# Side-chain swaps in an antibody Fv against a STAS domain protein

The starting design is an antibody Fv, a pair of heavy-chain and light-chain variable domains. It has no reliably predicted position on its target, a STAS domain-containing protein from Nitrospirota. All structures and outcomes here come from computer prediction, and none has been checked by experiment.

Target sequence: MNNFSILSKTINGIVIFLPKGYVNDLGAENLEHACEEFLSKEMKKVVINFSEIQYINSIGASIFTGIVQKIAEHNGMLCFTNMKKVHSDVFEMLGITRHVKVFKEEKDAVNFLKESN

Starting design: VH: EVQLVESGGGLVQPGGSLRLSCAASGFTFSPFAMNWVRQAPGKGLEWVGEISNKNVGYTTHYAESVKGRFTISRDDSKNSLYLQMNSLKTEDTAVYYCARLPWFESLGKKPSDREMPWGQGTTVTVSS VL: DIVMTQTPLSLSVTPGQPASISCKSSQSNELVALELTVNWVLQKPGQSPQRLIYETSNRDSGVPDRFSGSGSGTDFTLKISRVEAEDVGVYYCMQLLFLPTFGQGTKLEIK

Here is the predicted structure of the unmutated complex.
Amino acid sequence: MNNFSILSKTINGIVIFLPKGYVNDLGAENLEHACEEFLSKEMKKVVINFSEIQYINSIGASIFTGIVQKIAEHNGMLCFTNMKKVHSDVFEMLGITRHVKVFKEEKDAVNFLKESN
Amino acid sequence: EVQLVESGGGLVQPGGSLRLSCAASGFTFSPFAMNWVRQAPGKGLEWVGEISNKNVGYTTHYAESVKGRFTISRDDSKNSLYLQMNSLKTEDTAVYYCARLPWFESLGKKPSDREMPWGQGTTVTVSS
Amino acid sequence: DIVMTQTPLSLSVTPGQPASISCKSSQSNELVALELTVNWVLQKPGQSPQRLIYETSNRDSGVPDRFSGSGSGTDFTLKISRVEAEDVGVYYCMQLLFLPTFGQGTKLEIK
């Protein structure tokens, strides 16, 4: 049984992804492909909301470096929101949080991205 | 013809303050994170801190040895990077370099994005 | 913070002979499965640092092919197959994946 899914929504030109469940290599690759699809449509403002993620394995976390790079290559913006301490600690160890603005709540990321041009 | 030119170094007493500047030219400045690196006399290179671009929110990170005393800022309209140094100590004596340290290298990325330009440095001497 | 440890800290080499510099990182990334890569930088006397190698094994444009980098995990090596007089200076390994850190440097001299 697959316990991974991604909900996406858009608000004012901002794409918000809500991945759910266990993020392994397959799940993280699906998220990366979803990001690429929206980037190809010139939707360059992206939020990843971590509230429904239960666990991220090491391969899944390393794929996030590719997501950060891909968005940067398109001159896009990426925010993370709702990270639990265990998730933020892993991403800090990977150096990812040096390159991504992190907010506690989704609404704060949306406000930041709306004010940015 | 990429250039980074530091200025503002000098002699200052312990406890004093100094502001360094770095003028960038020959590349598009605003998309890049920028860094300060220092080298004490006869010693190795030590990273001082970084500032991200606008899209990442101009976030800053510092080496523990300078945290709370140094502040990095940038002005993208002037292609300039700054380092405000407060509460200076004798161990802050060094040549300070402005540098673009690329975070990520990958196949297919433009060669110019992989470049690692450094300035020539500006000397800060902290002594009584 | 990731500590980068270089050995040796000093080398004195007869021209034409090989040289090898080791760089070891303090962190194993088994939990996060992320491969650390290193850059090698040369600071010639009186000059600013210049990168020689990026992503462990790729030479920058204009760097002679006598320079090669290798390694994985926590262990990395820079080799110079035939040292020339212009190779003198201090060699640093560094990592940029986490908050940037440098090795202590290896001073290369000609005997």
């Amino acid at each position: 049984m697959n316990n991974f899914s991604i909900l996406s929504k858009t608000i004012n030109g901002i794409v918000i992804f809500l991945p759910k469940g266990y993020v392994n290599d397959l799940g993280a690759e699906n998220l990366e492909h979803a990001c690429e699809e929206f980037l190809s449509k010139e939707m360059k403002k992206v939020v990843i909301n971590f509230s429904e993620i239960q666990y991220i394995n090491s391969i899944g976390a390393s794929i996030f470096t590719g997501i950060v790079q891909k968005i940067a290559e398109h001159n896009g913006m990426l925010c993370f929101t709702n990270m639990k301490k265990v998730h933020s600690d892993v991403f800090e160890m990977l150096g990812i949080t040096r390159h991504v603005k992190v907010f506690k709540e989704e609404k704060d990321a949306v406000n930041f991205l709306k004010e940015s041009n | 013809e990429v250039q980074l030119v530091e200025s503002g170094g000098g002699l200052v007493q312990p406890g004093g303050s100094l502001r360094l500047s770095c003028a960038a030219s020959g590349f598009t400045f605003s998309p890049f994170a920028m860094n300060w690196v220092r080298q004490a006399p006869g010693k190795g290179l030590e990273w001082v801190g970084e500032i991200s671009n606008k899209n990442v929110g101009y976030t800053t990170h510092y080496a523990e040895s300078v945290k709370g005393r140094f502040t990095i800022s940038r002005d993208d309209s002037k292609n300039s990077l700054y380092l405000q140094m407060n509460s200076l100590k004798t161990e802050d004596t060094a040549v300070y370099y402005c540098a673009r340290l690329p975070w990520f290298e990958s196949l297919g990325k433009k060669p110019s994005d992989r470049e690692m330009p450094w300035g020539q440095g500006t000397t800060v001497t902290v002594s009584s | 913070d990731i500590v980068m440890t270089q050995t040796p800290l000093s080398l004195s080499v007869t021209p034409g002979q090989p040289a090898s510099i080791s760089c070891k990182s303090s962190q194993s990334n088994e939990l996060v499965a992320l491969e650390l890569t290193v850059n090698w930088v040369l600071q010639k006397p009186g000059q600013s640092p210049q990168r020689l190698i990026y992503e462990t094994s790729n030479r920058d444009s204009g760097v002679p092919d006598r320079f090669s980098g290798s390694g994985s995990g926590t262990d990395f090596t820079l080799k110079i197959s035939r040292v020339e007089a212009e190779d003198v200076g201090v060699y640093y390994c560094m990592q940029l994946l986490f908050l940037p850190t440098f090795g202590q440097g290896t001073k290369l001299e000609i005997k």

Residues are numbered sequentially along each chain, without an antibody numbering scheme. Each variant is compared with the template, the best design up to that point.

## Heavy-chain W103R

What happens when arginine replaces tryptophan at heavy-chain position 103, in CDR-H3?

Result: The variant ranks lower, and the starting design remains the template. The swap trades a broad aromatic ring for a flexible, positively charged side chain. Neither design is placed on the target with confidence, so contacts cannot explain the drop.

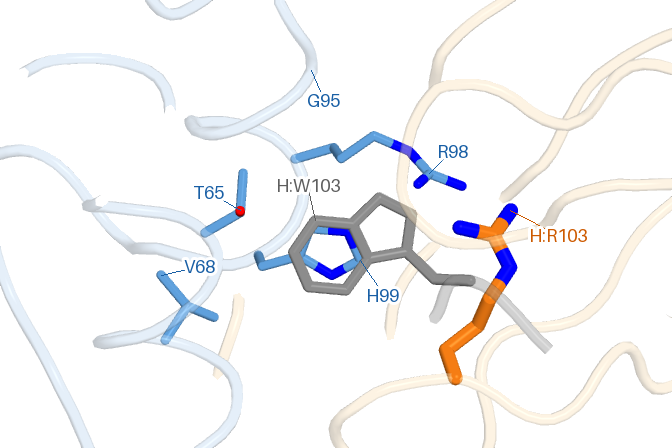
Heavy-chain W103R, with the old side chain in gray, the new one in orange, and target T65, V68, G95, R98 and H99 in blue. Each close-up shows one of several predicted models, with close polar atoms joined by dashes; only those that persist from model to model count as bonds in the text.

## Light-chain P100Q

How does the design fare with glutamine in place of light-chain P100, in CDR-L3?

Result: Predicted affinity decreases, so proline stays. Proline restricts the backbone and may help hold this loop in shape, but the placement is uncertain before and after the swap, leaving no contacts to test that idea.

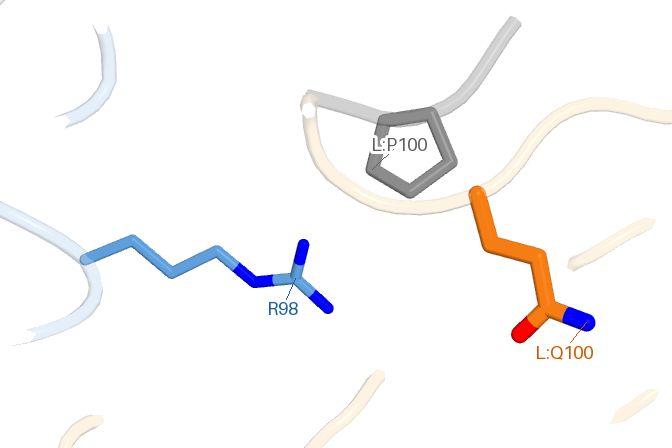
Light-chain P100Q, shown with target R98.

## Light-chain F98G

What follows when light-chain F98, also in CDR-L3, becomes glycine?

Result: This variant ranks lower and is set aside. Glycine removes the side chain and gives the backbone more freedom. Either change could matter, and without a dependable model of either complex the cause stays open.

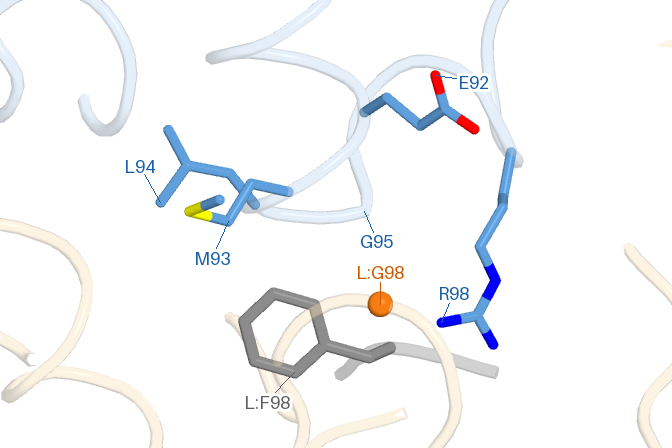
Light-chain F98G, shown with target E92, M93, L94, G95 and R98.

## Light-chain F98Q

What if the same phenylalanine, light-chain F98, becomes glutamine?

Result: The variant ranks higher and becomes the template. The Fv now takes up a well-defined position. Light-chain Q98 lies against target M93 and hydrogen bonds to that residue's backbone, while its own backbone hydrogen bonds to target R98. Glutamine's amide can pair with a target backbone group in a way that neither phenylalanine nor glycine offers, which plausibly helps locate the loop.

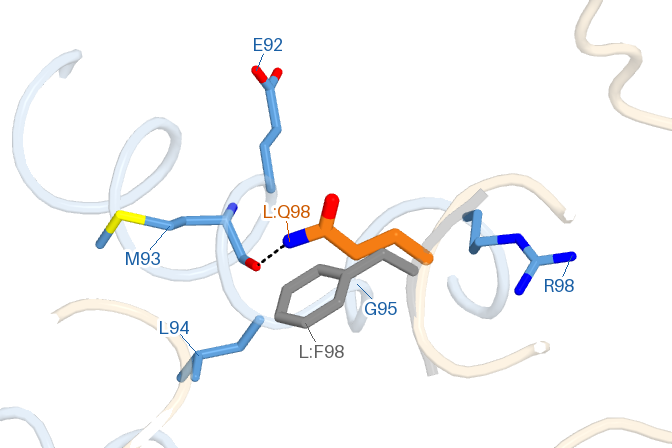
Light-chain F98Q, shown with target E92, M93, L94, G95 and R98.

## Heavy-chain G57V

How does valine compare with glycine at heavy-chain position 57, in CDR-H2?

Result: Predicted affinity decreases sharply, and the template keeps its glycine. Heavy-chain G57 only grazes target K101 and F112, yet with valine the Fv no longer has a reliable placement. The branched side chain may crowd this spot, or the loop may need a backbone shape that glycine adopts more easily.

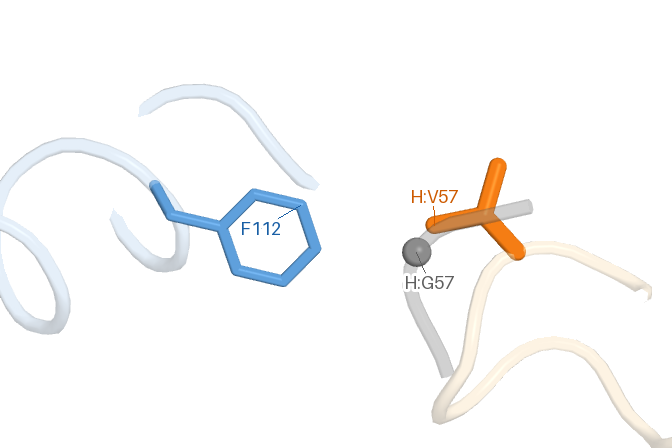
Heavy-chain G57V, shown with target F112.

## Light-chain E35N

What is the effect of exchanging light-chain E35, in CDR-L1, for asparagine?

Result: The variant ranks far higher, and the swap joins light-chain F98Q in the template. Glutamate has no consistent contact with the target, whereas asparagine hydrogen bonds to target S62 and rests against target L94. A shorter, neutral amide probably suits a site beside a hydroxyl and a leucine better than a charged carboxylate does.

The wider interface shifts too. Heavy-chain W103 gains packing against target T65 and I96, and light-chain V32 meets target M93. Meanwhile, heavy-chain T59 loses its packing with target K101, light-chain L34 leaves target L94, and the backbone of light-chain L96 gives up a hydrogen bond to target R98. Some of the gain may come from this reseating.

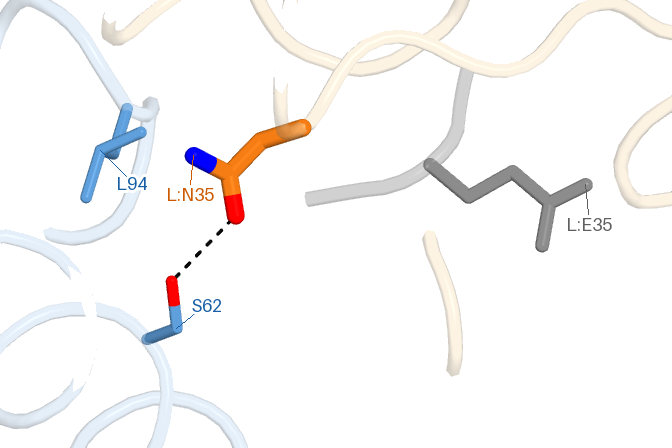
Light-chain E35N, shown with target S62 and L94.

## Heavy-chain S52M

What does methionine do in place of heavy-chain S52, in CDR-H2?

Result: The ranking is essentially unchanged, and serine is retained. Serine makes no lasting target contact, while the longer methionine reaches target H99 and packs against it. An added contact does not necessarily raise predicted affinity.

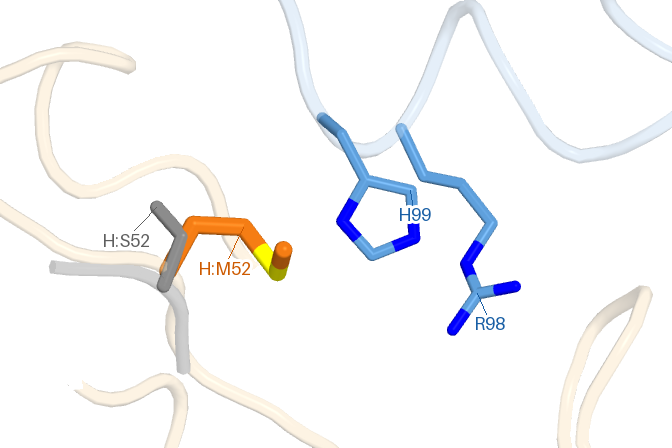
Heavy-chain S52M, shown with target R98 and H99.

## Heavy-chain W103Q

How does the template respond when heavy-chain W103, in CDR-H3, becomes glutamine?

Result: Predicted affinity holds about level, and tryptophan stays. Its ring lies against target T65, I96 and H99. Glutamine keeps only the packing with target H99 but adds a hydrogen bond to it. That histidine also gains packing from heavy-chain F104 and a hydrogen bond from heavy-chain E105, so the new contacts may offset the lost ring.

Arginine ranks lower at this position, perhaps because of its charge or length, although that comparison uses a different template.

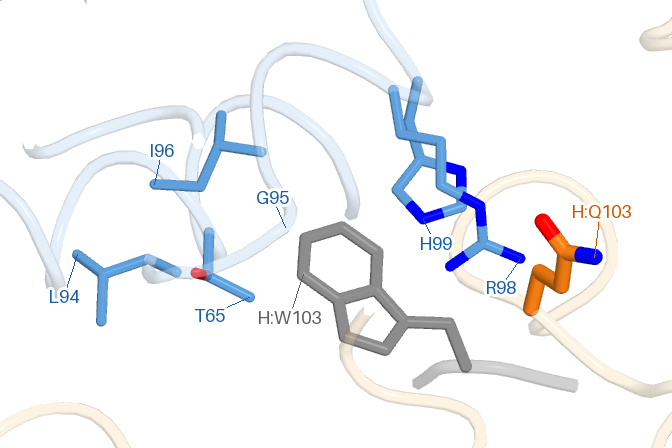
Heavy-chain W103Q, shown with target T65, I96, H99 and nearby residues.

## Light-chain Q98Y

What comes of putting tyrosine in place of light-chain Q98, in CDR-L3?

Result: The variant ranks far lower, so glutamine remains. Tyrosine packs against target M93 and L94 and preserves the backbone hydrogen bond to target R98, but glutamine's bond to the backbone of target M93 disappears. Light-chain V32 also loses its packing with that methionine, while light-chain L96 regains its backbone bond to target R98.

Glutamine thus outranks phenylalanine, glycine and tyrosine here. The likely reason is that a well-placed amide matters more at this site than aromatic surface.

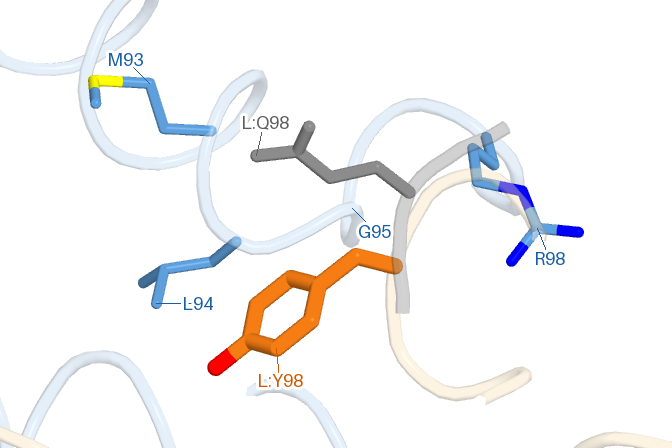
Light-chain Q98Y, shown with target M93, L94, G95 and R98.

## Light-chain L99M

Where does the design rank with methionine replacing light-chain L99, in CDR-L3?

Result: It ranks about the same, and the swap is not carried forward. Leucine sits against target R98, whereas methionine only brushes it. Close packing here seems to contribute little, at least between these similarly sized hydrophobic residues.

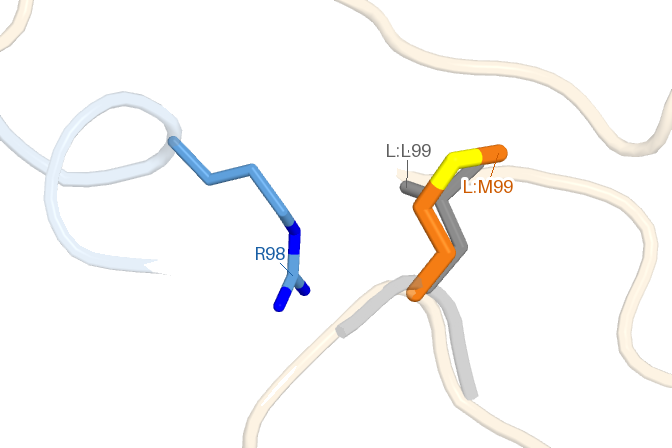
Light-chain L99M, shown with target R98.

## Heavy-chain T59W

What happens when heavy-chain T59, in CDR-H2, becomes tryptophan?

Result: Predicted affinity decreases, and threonine is kept. Threonine makes glancing contact with target R98 and K101, and tryptophan makes equally faint contact with target T97 and K101. The large ring finds no close packing and may be awkward to accommodate, though the contacts show no clear cause.

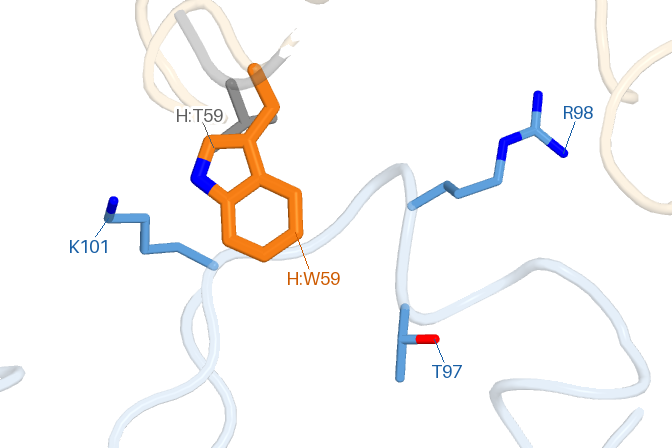
Heavy-chain T59W, shown with target T97, R98 and K101.

## Light-chain L97R

How does arginine fare in place of light-chain L97, in CDR-L3?

Result: The variant ranks lower, leaving the template as it is. The backbone hydrogen bond to target R98 survives, but leucine's packing against target L94 is lost, as is the hydrogen bond between light-chain N35 and target S62. A charged side chain appears ill suited to this hydrophobic contact and may also unsettle the neighboring loop.

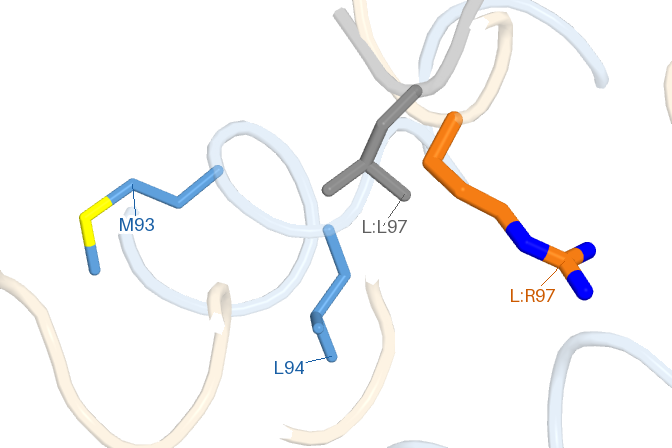
Light-chain L97R, shown with target M93 and L94.

## Heavy-chain P31R

What is the effect of replacing heavy-chain P31, in CDR-H1, with arginine?

Result: Predicted affinity increases, and the swap enters the template. Proline has no regular contact with the target, while arginine just reaches target A72, E73 and N75. Attraction to the negative charge of target E73 could contribute, as could a freer backbone. No salt bridge is seen, however, and such light contacts leave the explanation tentative.

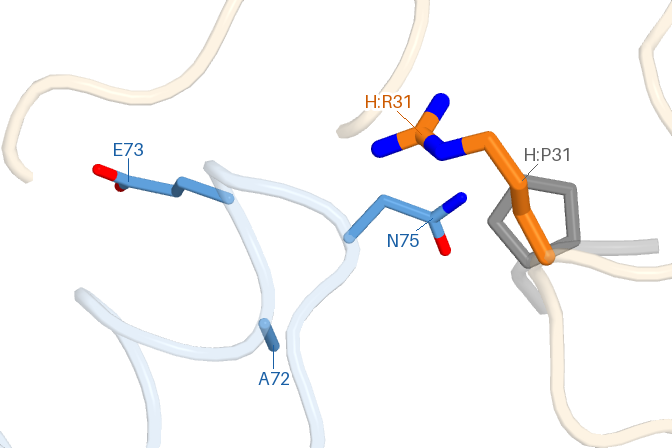
Heavy-chain P31R, shown with target A72, E73 and N75.

## Heavy-chain G57L

What if heavy-chain G57, in CDR-H2, becomes leucine?

Result: This variant ranks lower, and glycine again stays. Glycine only skims target F112, while leucine packs against both target K101 and F112. Its neighbors pay for this: heavy-chain N55 loses its hydrogen bonds to the side chain and backbone of target N75, and heavy-chain V56 loses its packing with target V100. Together with the valine variant, this suggests that the loop seats best without added bulk at this position.

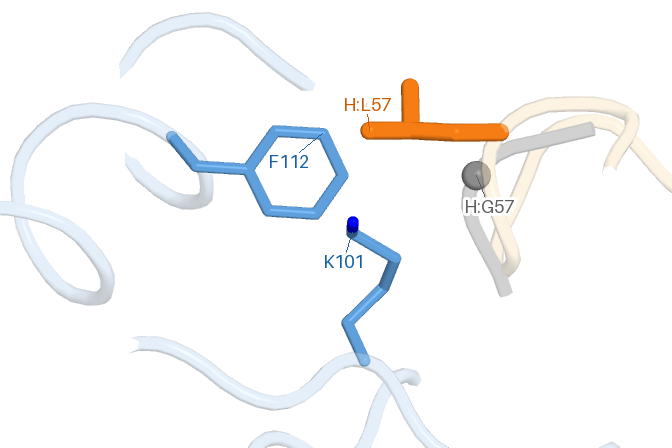
Heavy-chain G57L, shown with target K101 and F112.

## Heavy-chain G108L

What does leucine do in place of heavy-chain G108, in CDR-H3?

Result: The variant ranks higher and is adopted as the template. Glycine scarcely reaches target E73, whereas leucine lies against target Q69 and E73, probably using the hydrocarbon portions of those polar side chains.

Nearby, the backbone of heavy-chain W103 gains a hydrogen bond to target Q69, the backbone of heavy-chain K109 gains one to target E73, and heavy-chain L107 packs against target T65. Leucine seems to settle the whole loop along this target helix. The same glycine-to-leucine swap can therefore add or remove neighboring contacts, depending on the site.

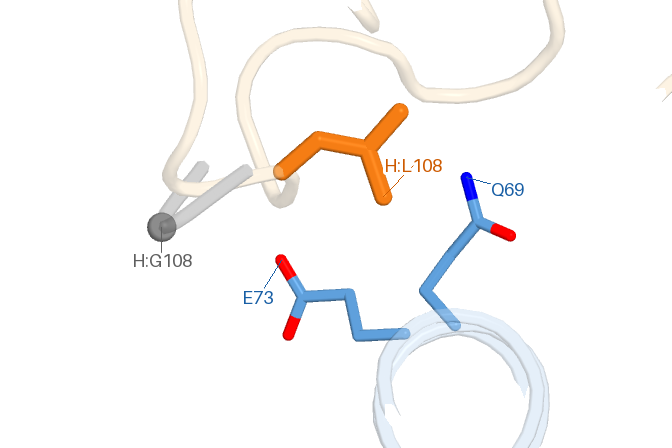
Heavy-chain G108L, shown with target Q69 and E73.

## Light-chain F98Q and E35N with heavy-chain P31R and G108L

The best design overall carries these four swaps. It ranks far higher than the starting design, and its interface is predicted with confidence.

Final design: VH: EVQLVESGGGLVQPGGSLRLSCAASGFTFSRFAMNWVRQAPGKGLEWVGEISNKNVGYTTHYAESVKGRFTISRDDSKNSLYLQMNSLKTEDTAVYYCARLPWFESLLKKPSDREMPWGQGTTVTVSS VL: DIVMTQTPLSLSVTPGQPASISCKSSQSNELVALNLTVNWVLQKPGQSPQRLIYETSNRDSGVPDRFSGSGSGTDFTLKISRVEAEDVGVYYCMQLLQLPTFGQGTKLEIK

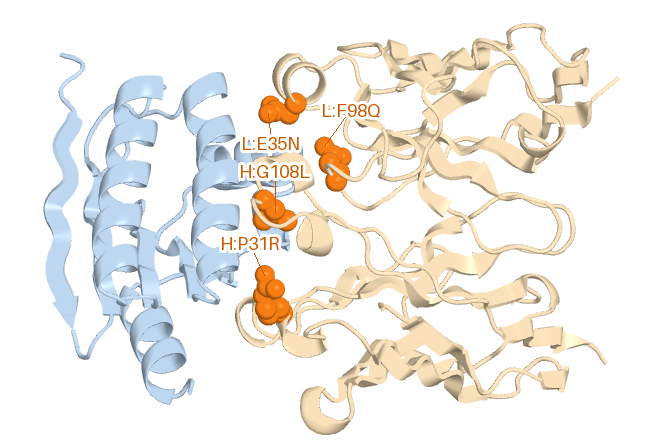
The whole final complex, with the target in pale blue, the binder in pale orange, and side chains that differ from the start as orange spheres.

## What this target wants from a binder

On the light chain, the predictions favor neutral amides beside hydrophobic packing. Light-chain N35 hydrogen bonds to target S62 and light-chain Q98 to the backbone of target M93, while light-chain L31 and L97 cover the patch around target L94. Both chains hold target R98, through backbone hydrogen bonds from light-chain L97 and Q98, a salt bridge with heavy-chain E50, and packing from heavy-chain H61 and light-chain L99.

On the heavy chain, they favor a hydrophobic CDR-H3 face, with heavy-chain W103, F104, L107 and L108 along the target helix from T65 to E73, although glutamine can stand in for the tryptophan. Arginine is preferred to proline at heavy-chain position 31. In CDR-H2, heavy-chain N55 bonds to target N75 and G76, heavy-chain V56 meets target H99 and V100, and glycine is favored at heavy-chain position 57.

The predictions disfavor added bulk at heavy-chain positions 57 and 59, an aromatic residue or glycine at light-chain position 98, and glutamate at light-chain position 35. They also count against light-chain L97R and, in the starting design, heavy-chain W103R and light-chain P100Q. Extra packing tends to be favored only when the surrounding hydrogen bonds survive.